# An antibody interface on prostaglandin E synthase 2

A protein surface that mixes charged and nonpolar side chains poses a chemical problem: a binder must shield the nonpolar groups from water without leaving buried charges unpaired. This problem was examined for an antibody Fv against the GST C-terminal domain of human prostaglandin E synthase 2. All structures and binding effects described here were model predictions, not experimental findings.

Target sequence: YIVREGKFGAVEGAVAKYMGAAAMYLISKRLKSRHRLQDNVREDLYEAADKWVAAVGKDRPFMGGQKPNLADLAVYGVLRVMEGLDAFDDLMQHTHIQPWYLRVERAITEASPAH

Starting Fv: VH: EVQLVESGGGLVQPGGSLRLSCAASGFTFSDYYMNWVRQAPGKGLEWVGEIFSKIRSYTTHYAESVKGRFTISRDDSKNSLYLQMNSLKTEDTAVYYCARLPDYEVDPKDDDYYFDPWGQGTTVTVSS VL: DIVMTQTPLSLSVTPGQPASISCKSSQSLRSSVGISFLNWVLQKPGQSPQRLIYEASKRASGVPDRFSGSGSGTDFTLKISRVEAEDVGVYYCMQNRLRPTFGQGTKLEIK

Predicted starting complex, target first:
């Protein structure tokens, strides 16, 4: 927790905020029939998702190391709101974020109270 | 070609120990979780345990029936998976399979996401 | 652990007739991604297990069209539209949402 440095937090925060804004825009646009605008935002979200995956890197399962940190949970929470949308399914198909997403989900599930 | 080959099975007395090995080839062994699954004579499949990859610190998990007696380890430089079995019981008599079970943490875009190799099994008999 | 319960445990089918095997889990196998982590595995006599169905309904490579999987959440079904002699063996459901667990198996025989 205290080990996290400000420069790592700034990078993580910037990616999370950008990903959040893109996701919220797509959710908003689901009620509107402007497919071309949605395609641009989807591609931006795909790029942000792959930047997030690159920032986590291949040497740790989470941005927080061996356990999810607040940035992991924030990004997970934003994406979870998109569940059930075509954009969510497409995100999982067009990017490399699914393994990280499922790692966070499993970590949350295993930390949940028993029965 | 993807292959898993188990070895080290045999006859052992109750209370004894045995070490099984599994040699892997044809895939990047170090990237994947590995599993041991057993099948007692005339019985169904029973998951024994798993070992995670290096990125997850080689974390292990075990079925309750073997916890504290069995230890899973791996050597990524040798593409090898191991099962150390101690305090063996007659109930541990089974064919033991080395397997790569489905792992949803693997990227679906990887060529070998849909490969679920199982070995041919090695027989362990625990009998007086 | 997630308990997997199969019914029936034994099934005898006339060739060319359909077969259906049920699997029920003690917890939901549906992830927040929308994937149901339910697999069907066949062990033919004298052979190692092989996967037939993954993600509840997706056929593995080389699996004939007569095999289909359905269900979500806690209730799952494997159907064989027309049973053939080569389908003989023991069918297991297996979950991989958490630590893997198997059903008891369903032995399929030809009448």

The prefixes H: and L: mark the binder's heavy and light chains, and unprefixed residues belong to the target. Numbering runs sequentially along each chain rather than by an antibody scheme. In each trial, script-chosen mutations were applied to the best design so far, called the working design, and judged against it.

## The loops around the Gln98–Arg106 helix

Trial 1 put isoleucine in place of H:Phe115 and glycine in place of L:Ser32. Their original contacts were unknown, because the starting Fv could not be placed reliably on the target. Predicted affinity rose sharply, and both mutations entered the working design. L:Gly32, in CDR-L1, made a backbone hydrogen bond to Glu105, while H:Ile115 had no lasting target contact. Glycine may have let the loop approach more closely, although an indirect effect of the isoleucine could not be excluded.

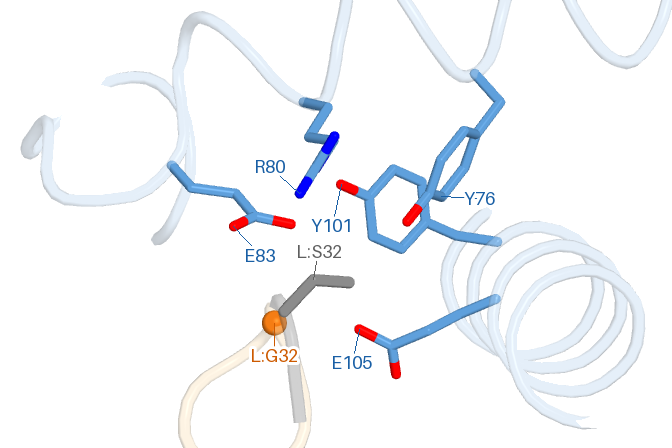
Glycine in place of L:Ser32 near Glu83, Tyr101 and Glu105, with the old side chain gray, the new residue orange and the target's residues blue. Each close-up shows one of several predicted models, with close polar atoms joined by dashes; the discussion ignores those that don't recur across predictions.

Trial 2 combined glutamine in place of H:Arg56, which rested on Pro61, with tyrosine in place of L:Phe37, which lay against Leu102. The pair was discarded after predicted affinity fell. Glutamine still met Pro61, but tyrosine only grazed Leu102 and Glu105. Looser nonpolar packing or the loss of arginine could have been responsible.

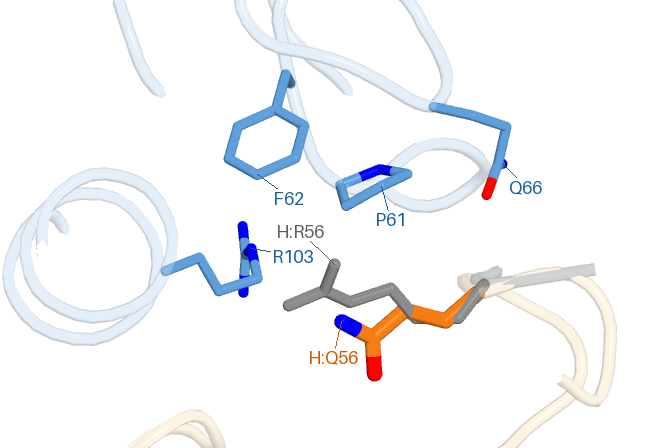
Glutamine in place of H:Arg56, with Pro61, Phe62, Gln66 and Arg103.

In trial 3, phenylalanine stood in place of H:Asp107, which had touched and hydrogen-bonded to His96. Predicted affinity hardly moved, and aspartate stayed. The ring settled on Gln98 and H:Glu50 gained a salt bridge to Arg106, while CDR-H3 lost contacts with Pro99 and Gln93. These changes may have cancelled.

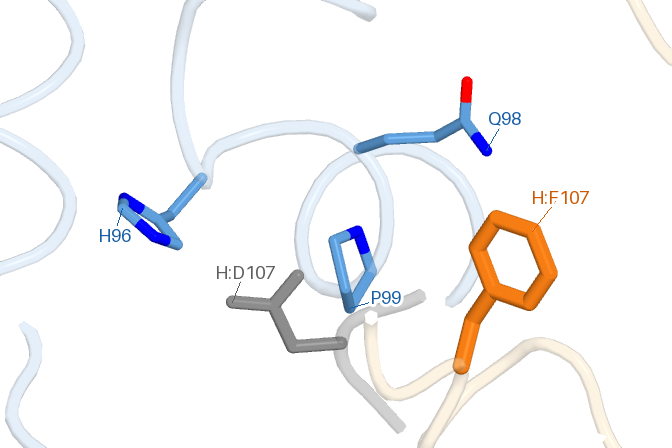
Phenylalanine in place of H:Asp107, with His96, Gln98 and Pro99.

Trial 4 introduced tyrosine in place of H:Arg56, the neighbour of Pro61. Predicted affinity fell, so arginine was retained. Tyrosine lay against both Pro61 and Arg103, but H:Glu105 lost its backbone hydrogen bond to Arg103. As glutamine had also appeared in a losing variant, the position may have suited arginine's long, flexible chain, though the contacts did not show why.

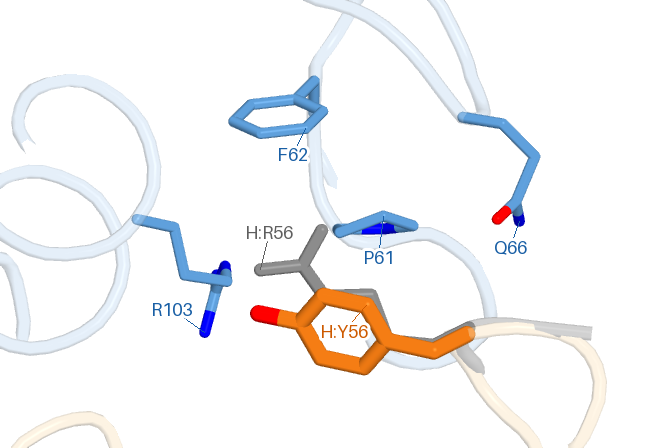
Tyrosine in place of H:Arg56, with Pro61, Phe62, Gln66 and Arg103.

Trial 5 put asparagine in place of H:Glu105, which had a salt bridge to Arg106 and met Arg103 through packing and a backbone hydrogen bond. A fall in predicted affinity ruled it out. Of those interactions, asparagine kept only the packing, and H:Pro108 left Pro99. The shorter, neutral side chain probably fitted less well beside the two arginines.

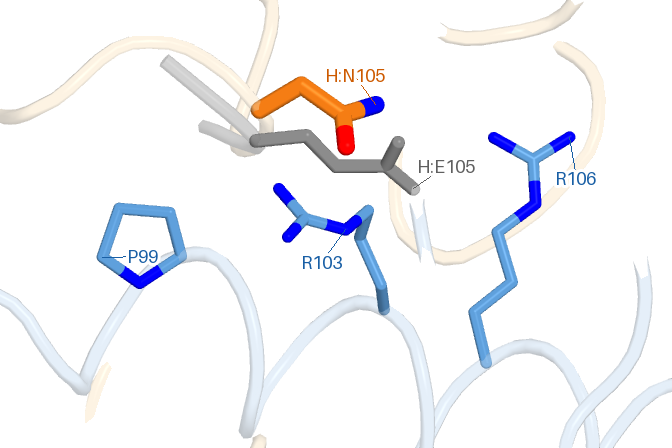
Asparagine in place of H:Glu105, with Pro99, Arg103 and Arg106.

Trial 6 paired lysine in place of L:Gly32, the backbone partner of Glu105, with glutamate in place of L:Arg99, which brushed Arg106. Predicted affinity fell, and neither was kept. Lysine preserved the hydrogen bond and lay against Glu83 and Glu105. The glutamate formed a salt bridge with Arg106 but also approached Glu110. Repulsion there, or lost CDR-H3 contacts with Arg103 and Pro99, may have outweighed the gains.

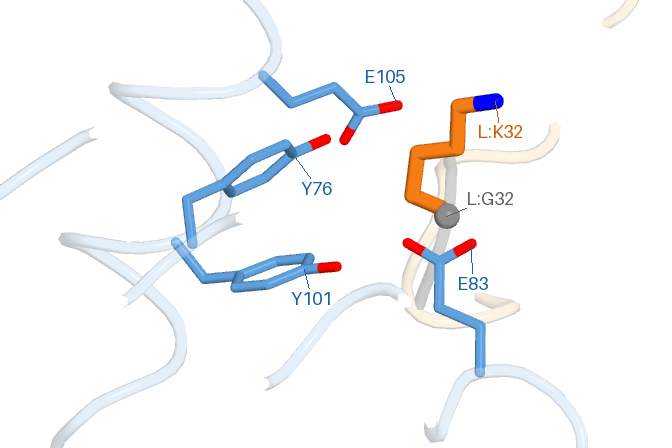
Lysine in place of L:Gly32, with Tyr76, Glu83, Tyr101 and Glu105.

## The Lys58–Gln66 loop and the surface around Met92

Trial 7 altered CDR-H2 with leucine in place of H:Ile55 and asparagine in place of H:Ser57. Isoleucine had covered Lys58, Arg60 and Pro61, and both residues had hydrogen-bonded to Gln66. Predicted affinity was essentially unchanged, and the working design stood. Leucine shifted from Lys58 to Asp59 and kept the backbone bond, whereas asparagine merely touched Gln66. The serine's hydrogen bond therefore seemed dispensable.

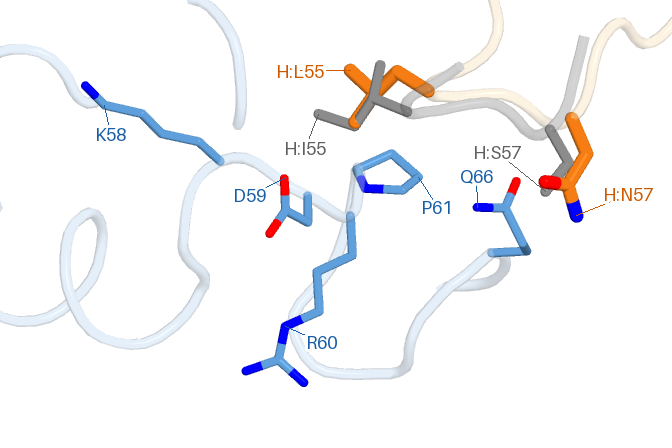
Leucine in place of H:Ile55 and asparagine in place of H:Ser57, with Lys58 through Pro61 and Gln66.

Trial 8 put arginine in place of H:Ser57 and phenylalanine in place of H:Asp107, the hydrogen-bond partners of Gln66 and His96 respectively. With predicted affinity about level, neither was adopted. Arginine leaned on Gln66, and phenylalanine scarcely reached Pro99. New contacts elsewhere, including a salt bridge from L:Arg97 to Glu105, may have offset the lost bonds.

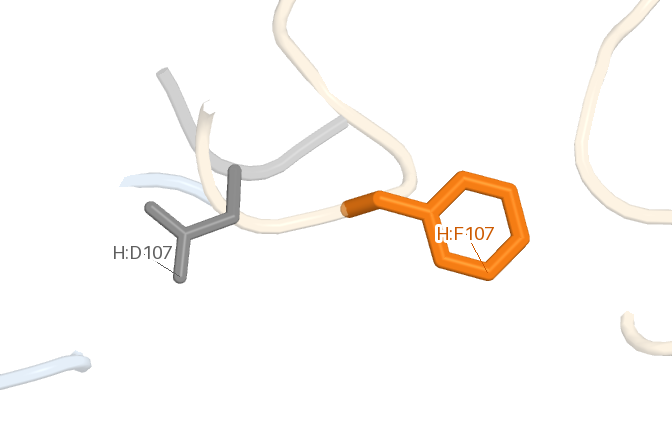
Phenylalanine in place of H:Asp107, with the old binder laid onto the new pose and no target residue close enough to draw.

Trial 9 brought methionine in place of L:Val33 and aspartate in place of L:Arg97. Valine had nestled among Phe88, Met92, Gln98, Tyr101 and Leu102, while arginine had skimmed Arg106 and Thr109. Predicted affinity fell steeply, and the variant was dropped. No dependable binding geometry remained. Methionine may have overfilled the largely nonpolar valine site, but the charge reversal could also have been to blame.

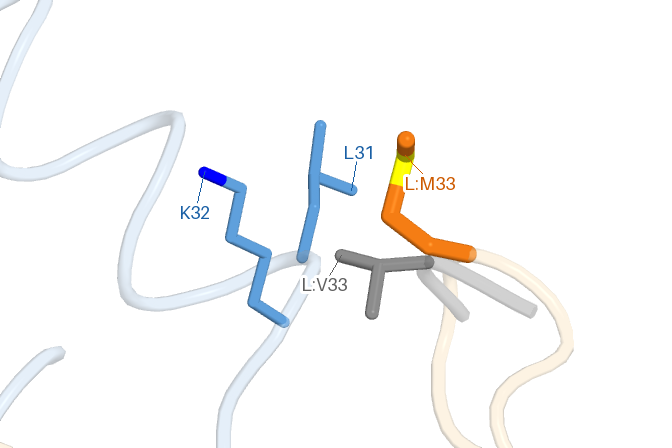
Methionine in place of L:Val33, with the old binder laid onto the new pose beside the target's Leu31 and Lys32.

Trial 10 used glutamine in place of H:Lys109 and tryptophan in place of L:Leu98. Lysine had rested on His96 and hydrogen-bonded to the backbone of Gln93 and Thr95, while leucine had contacted Glu110. Both were retained, since the variant's predicted affinity fell. Glutamine reproduced the lysine's contacts, and tryptophan moved onto Thr109. A neutral donor may have held the backbone carbonyls less well, or the indole may have been too bulky.

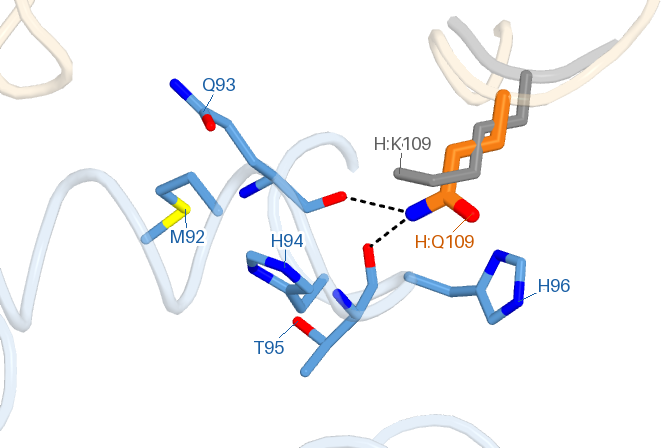
Glutamine in place of H:Lys109, with Met92 through His96.

Trial 11 set tryptophan in place of H:Ile55, on the Lys58–Pro61 stretch, and glutamine in place of H:Glu105, the partner of Arg103 and Arg106. Predicted affinity held roughly steady, and the pair was not carried forward. Tryptophan spread over Asp59, Arg60, Pro61 and Arg103, while glutamine kept only the packing on Arg103. Compared with asparagine in trial 5, this hinted that length mattered more than charge, unless the tryptophan had compensated.

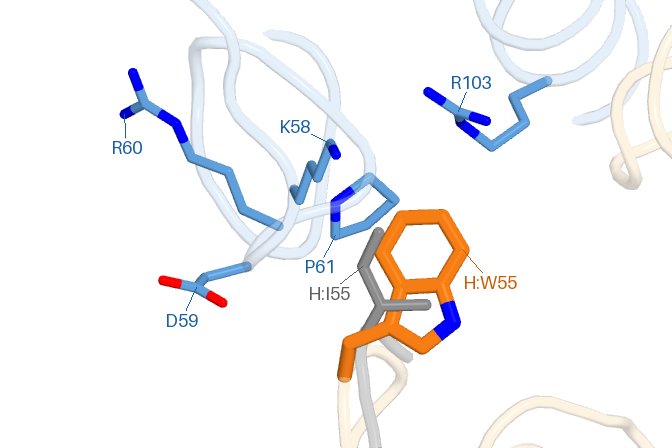
Tryptophan in place of H:Ile55, with Lys58 through Pro61 and Arg103.

Trial 12 put histidine in place of H:Lys109, the donor to Gln93 and Thr95, and tyrosine in place of L:Ser31, which lightly touched Leu102 and Glu105. Predicted affinity fell, leaving the working design as it was. Histidine kept the lysine's contacts, and tyrosine lay along Glu105, Arg106 and Thr109, hydrogen-bonding to the threonine. However, L:Val33 left Met92, so a disturbed CDR-L1 or the loss of lysine's charge may have cost more than tyrosine added.

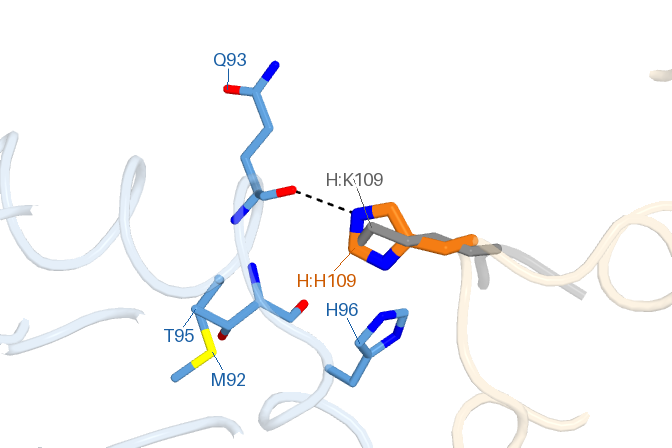
Histidine in place of H:Lys109, with Met92, Gln93, Thr95 and His96.

## The Leu102–Arg106 face and its flanks

Trial 13 tested asparagine in place of H:Asp103, which had no persistent target contact. No appreciable change in predicted affinity followed, and aspartate remained. Asparagine likewise stayed clear of the target, suggesting that this charge mattered little.

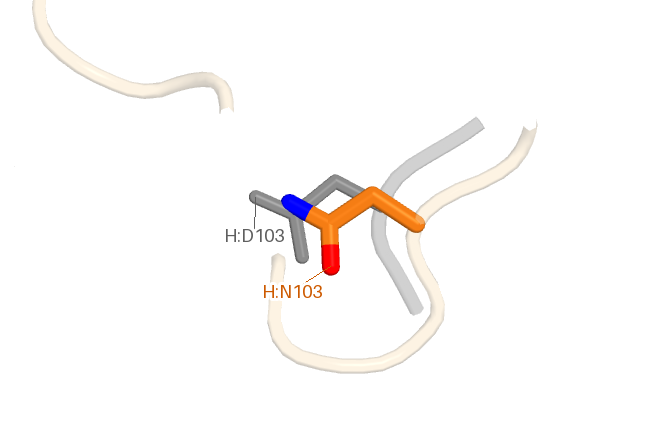
Asparagine in place of H:Asp103, with no target residue near enough to draw.

Trial 14 combined alanine in place of H:Ile55, which covered Lys58, Arg60 and Pro61, with serine in place of L:Leu98, which lay on Glu110. Predicted affinity rose slightly, and this became the working design. Alanine touched Asp59 and kept the backbone bond to Gln66, while serine only brushed Arg106 and Glu110. H:Tyr104 settled on Leu102 and Arg106, and H:Lys109 gained a hydrogen bond to the Met92 backbone, although H:Glu105 lost its bond to Arg103. Trimming nonpolar bulk beside charged residues may have eased the fit, but neither mutation was tested alone.

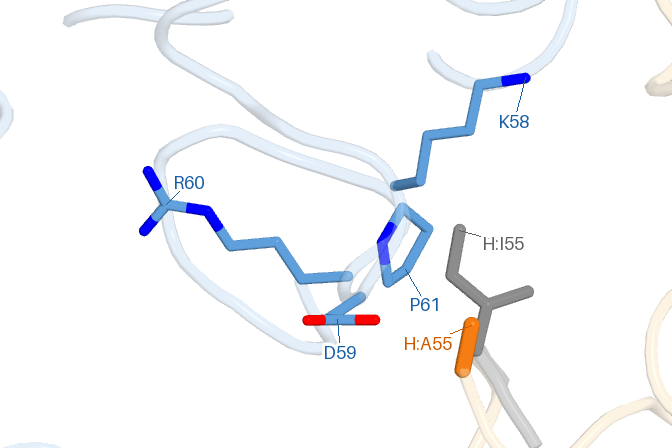
Alanine in place of H:Ile55, with Lys58 through Pro61.

Trial 15 restored isoleucine in place of H:Ala55, beside Asp59, and put tryptophan in place of H:Lys109, now bonded to the backbone of Met92, Gln93 and Thr95. Predicted affinity stayed much the same, and neither was kept. Isoleucine reached Asp59 and Arg60, and tryptophan lay across His94, Thr95 and His96. Broad ring packing may have substituted for the hydrogen bonds, so a positive charge did not appear essential.

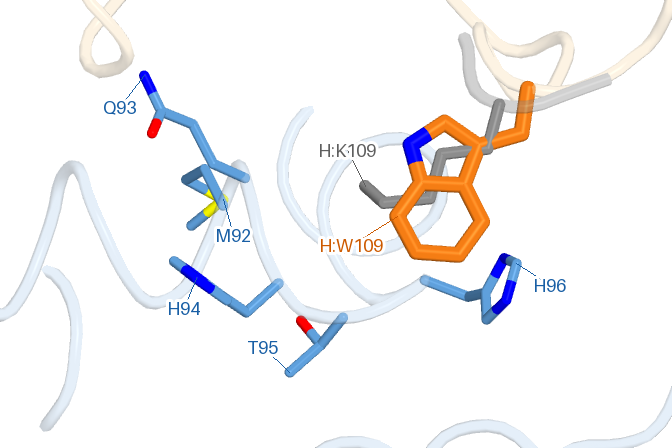
Tryptophan in place of H:Lys109, with Met92 through His96.

Trial 16 introduced tyrosine in place of H:Glu105, which by then simply rested on Arg103, and phenylalanine in place of L:Val33, in the site lined by Phe88, Met92 and Tyr101. The fall in predicted affinity was large, and both were rejected. The Fv could no longer be positioned with confidence. As in trial 9, crowding of the valine site was plausible, although each enlargement had come with a second mutation.

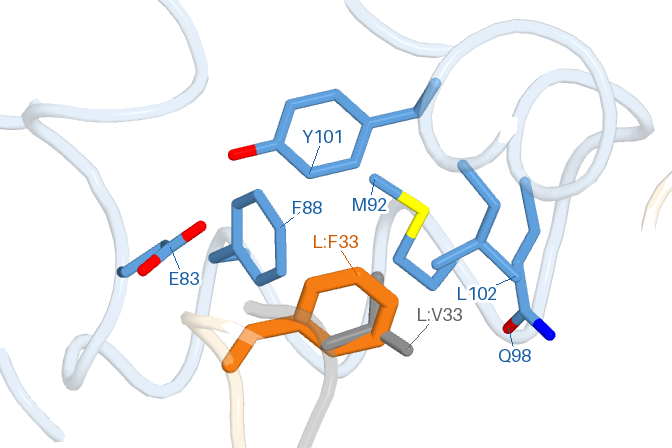
Phenylalanine in place of L:Val33, with Phe88, Met92, Gln98, Tyr101 and Leu102.

Trial 17 put tyrosine in place of H:Ala55, next to Asp59, and aspartate in place of L:Ser98, at the edge of Arg106 and Glu110. Predicted affinity probably fell, and the pair was set aside. Tyrosine extended over Asp59, Arg60 and Pro61. Aspartate paired with Arg106 but sat near Glu110, and L:Phe37 lost Leu102. As in trial 6, the target's neighbouring acid may have undercut the salt bridge.

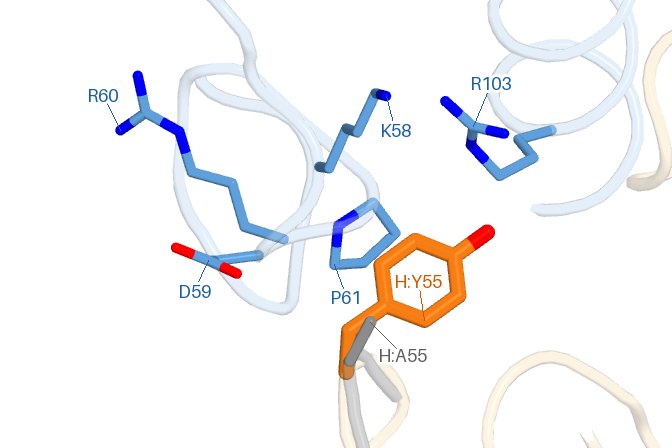
Tyrosine in place of H:Ala55, with Lys58 through Pro61 and Arg103.

In trial 18, isoleucine stood in place of H:Tyr104, which lay on Leu102 and Arg106. Predicted affinity was little altered, so tyrosine stayed. Isoleucine covered the same residues, implying that nonpolar contact counted for more here than the ring or its hydroxyl.

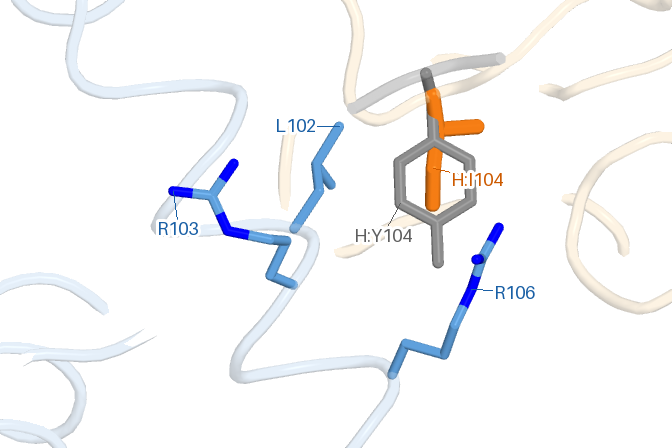
Isoleucine in place of H:Tyr104, with Leu102, Arg103 and Arg106.

Trial 19 put tryptophan in place of L:Arg97, which now formed a salt bridge with Glu105. Predicted affinity rose, and the mutation was adopted. Tryptophan lay across Leu102, Glu105 and Arg106 and made a backbone hydrogen bond to Arg106. Elsewhere, H:Ser57 lost its bond to Gln66, and H:Arg56 approached the like-charged Arg103. Covering the leucine and the aliphatic stems of its charged neighbours was probably worth more than an ion pair competing with water.

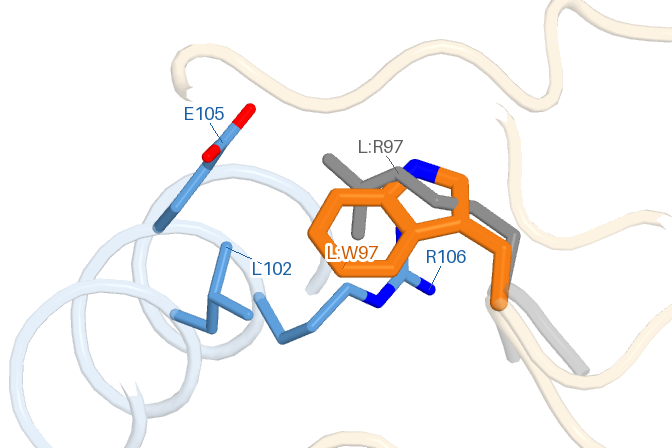
Tryptophan in place of L:Arg97, with Leu102, Glu105 and Arg106.

## The interface as a whole

The design from trial 19 was the best overall, with a confidently modelled interface and a predicted affinity far above that of the start. It carried H:Ala55, H:Ile115, L:Gly32, L:Trp97 and L:Ser98.

Final Fv: VH: EVQLVESGGGLVQPGGSLRLSCAASGFTFSDYYMNWVRQAPGKGLEWVGEIFSKARSYTTHYAESVKGRFTISRDDSKNSLYLQMNSLKTEDTAVYYCARLPDYEVDPKDDDYYIDPWGQGTTVTVSS VL: DIVMTQTPLSLSVTPGQPASISCKSSQSLRSGVGISFLNWVLQKPGQSPQRLIYEASKRASGVPDRFSGSGSGTDFTLKISRVEAEDVGVYYCMQNWSRPTFGQGTKLEIK

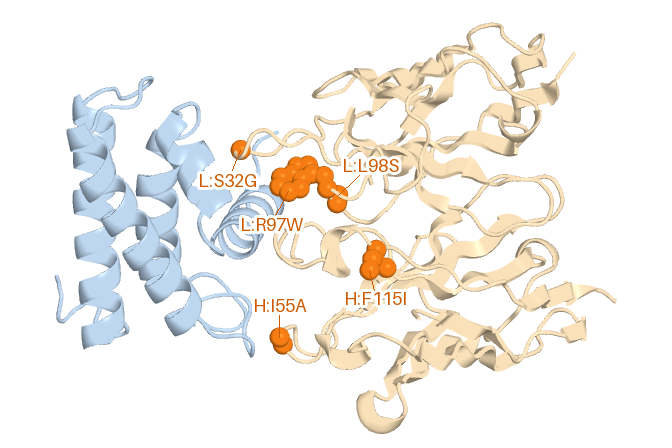
The final complex, with the target pale blue, the binder pale orange and side chains that differ from the start as orange spheres.

The predictions favored nonpolar coverage of the helix around Leu102. This came from a compact valine at L:33, phenylalanine at L:37, tryptophan at L:97 and either tyrosine or isoleucine at H:104. They also favored glycine at L:32, bonded to Glu105, together with isoleucine at H:115. Around this core, they supported arginine at H:56 against Pro61, a side chain of glutamate's length at H:105 against Arg103, and lysine at H:109 along the Met92–Thr95 backbone, with tryptophan a possible alternative. Position H:55 kept its backbone bond to Gln66 with every side chain tried, and H:107 tolerated aspartate or phenylalanine.

The predictions disfavored tyrosine at H:56 and asparagine at H:105. On the less certain evidence of paired mutations, they also argued against enlarging L:Val33, using glutamine or histidine at H:109, and placing acids at L:97 to L:99, where a carboxylate drawn toward Arg106 risked meeting the target's own glutamates.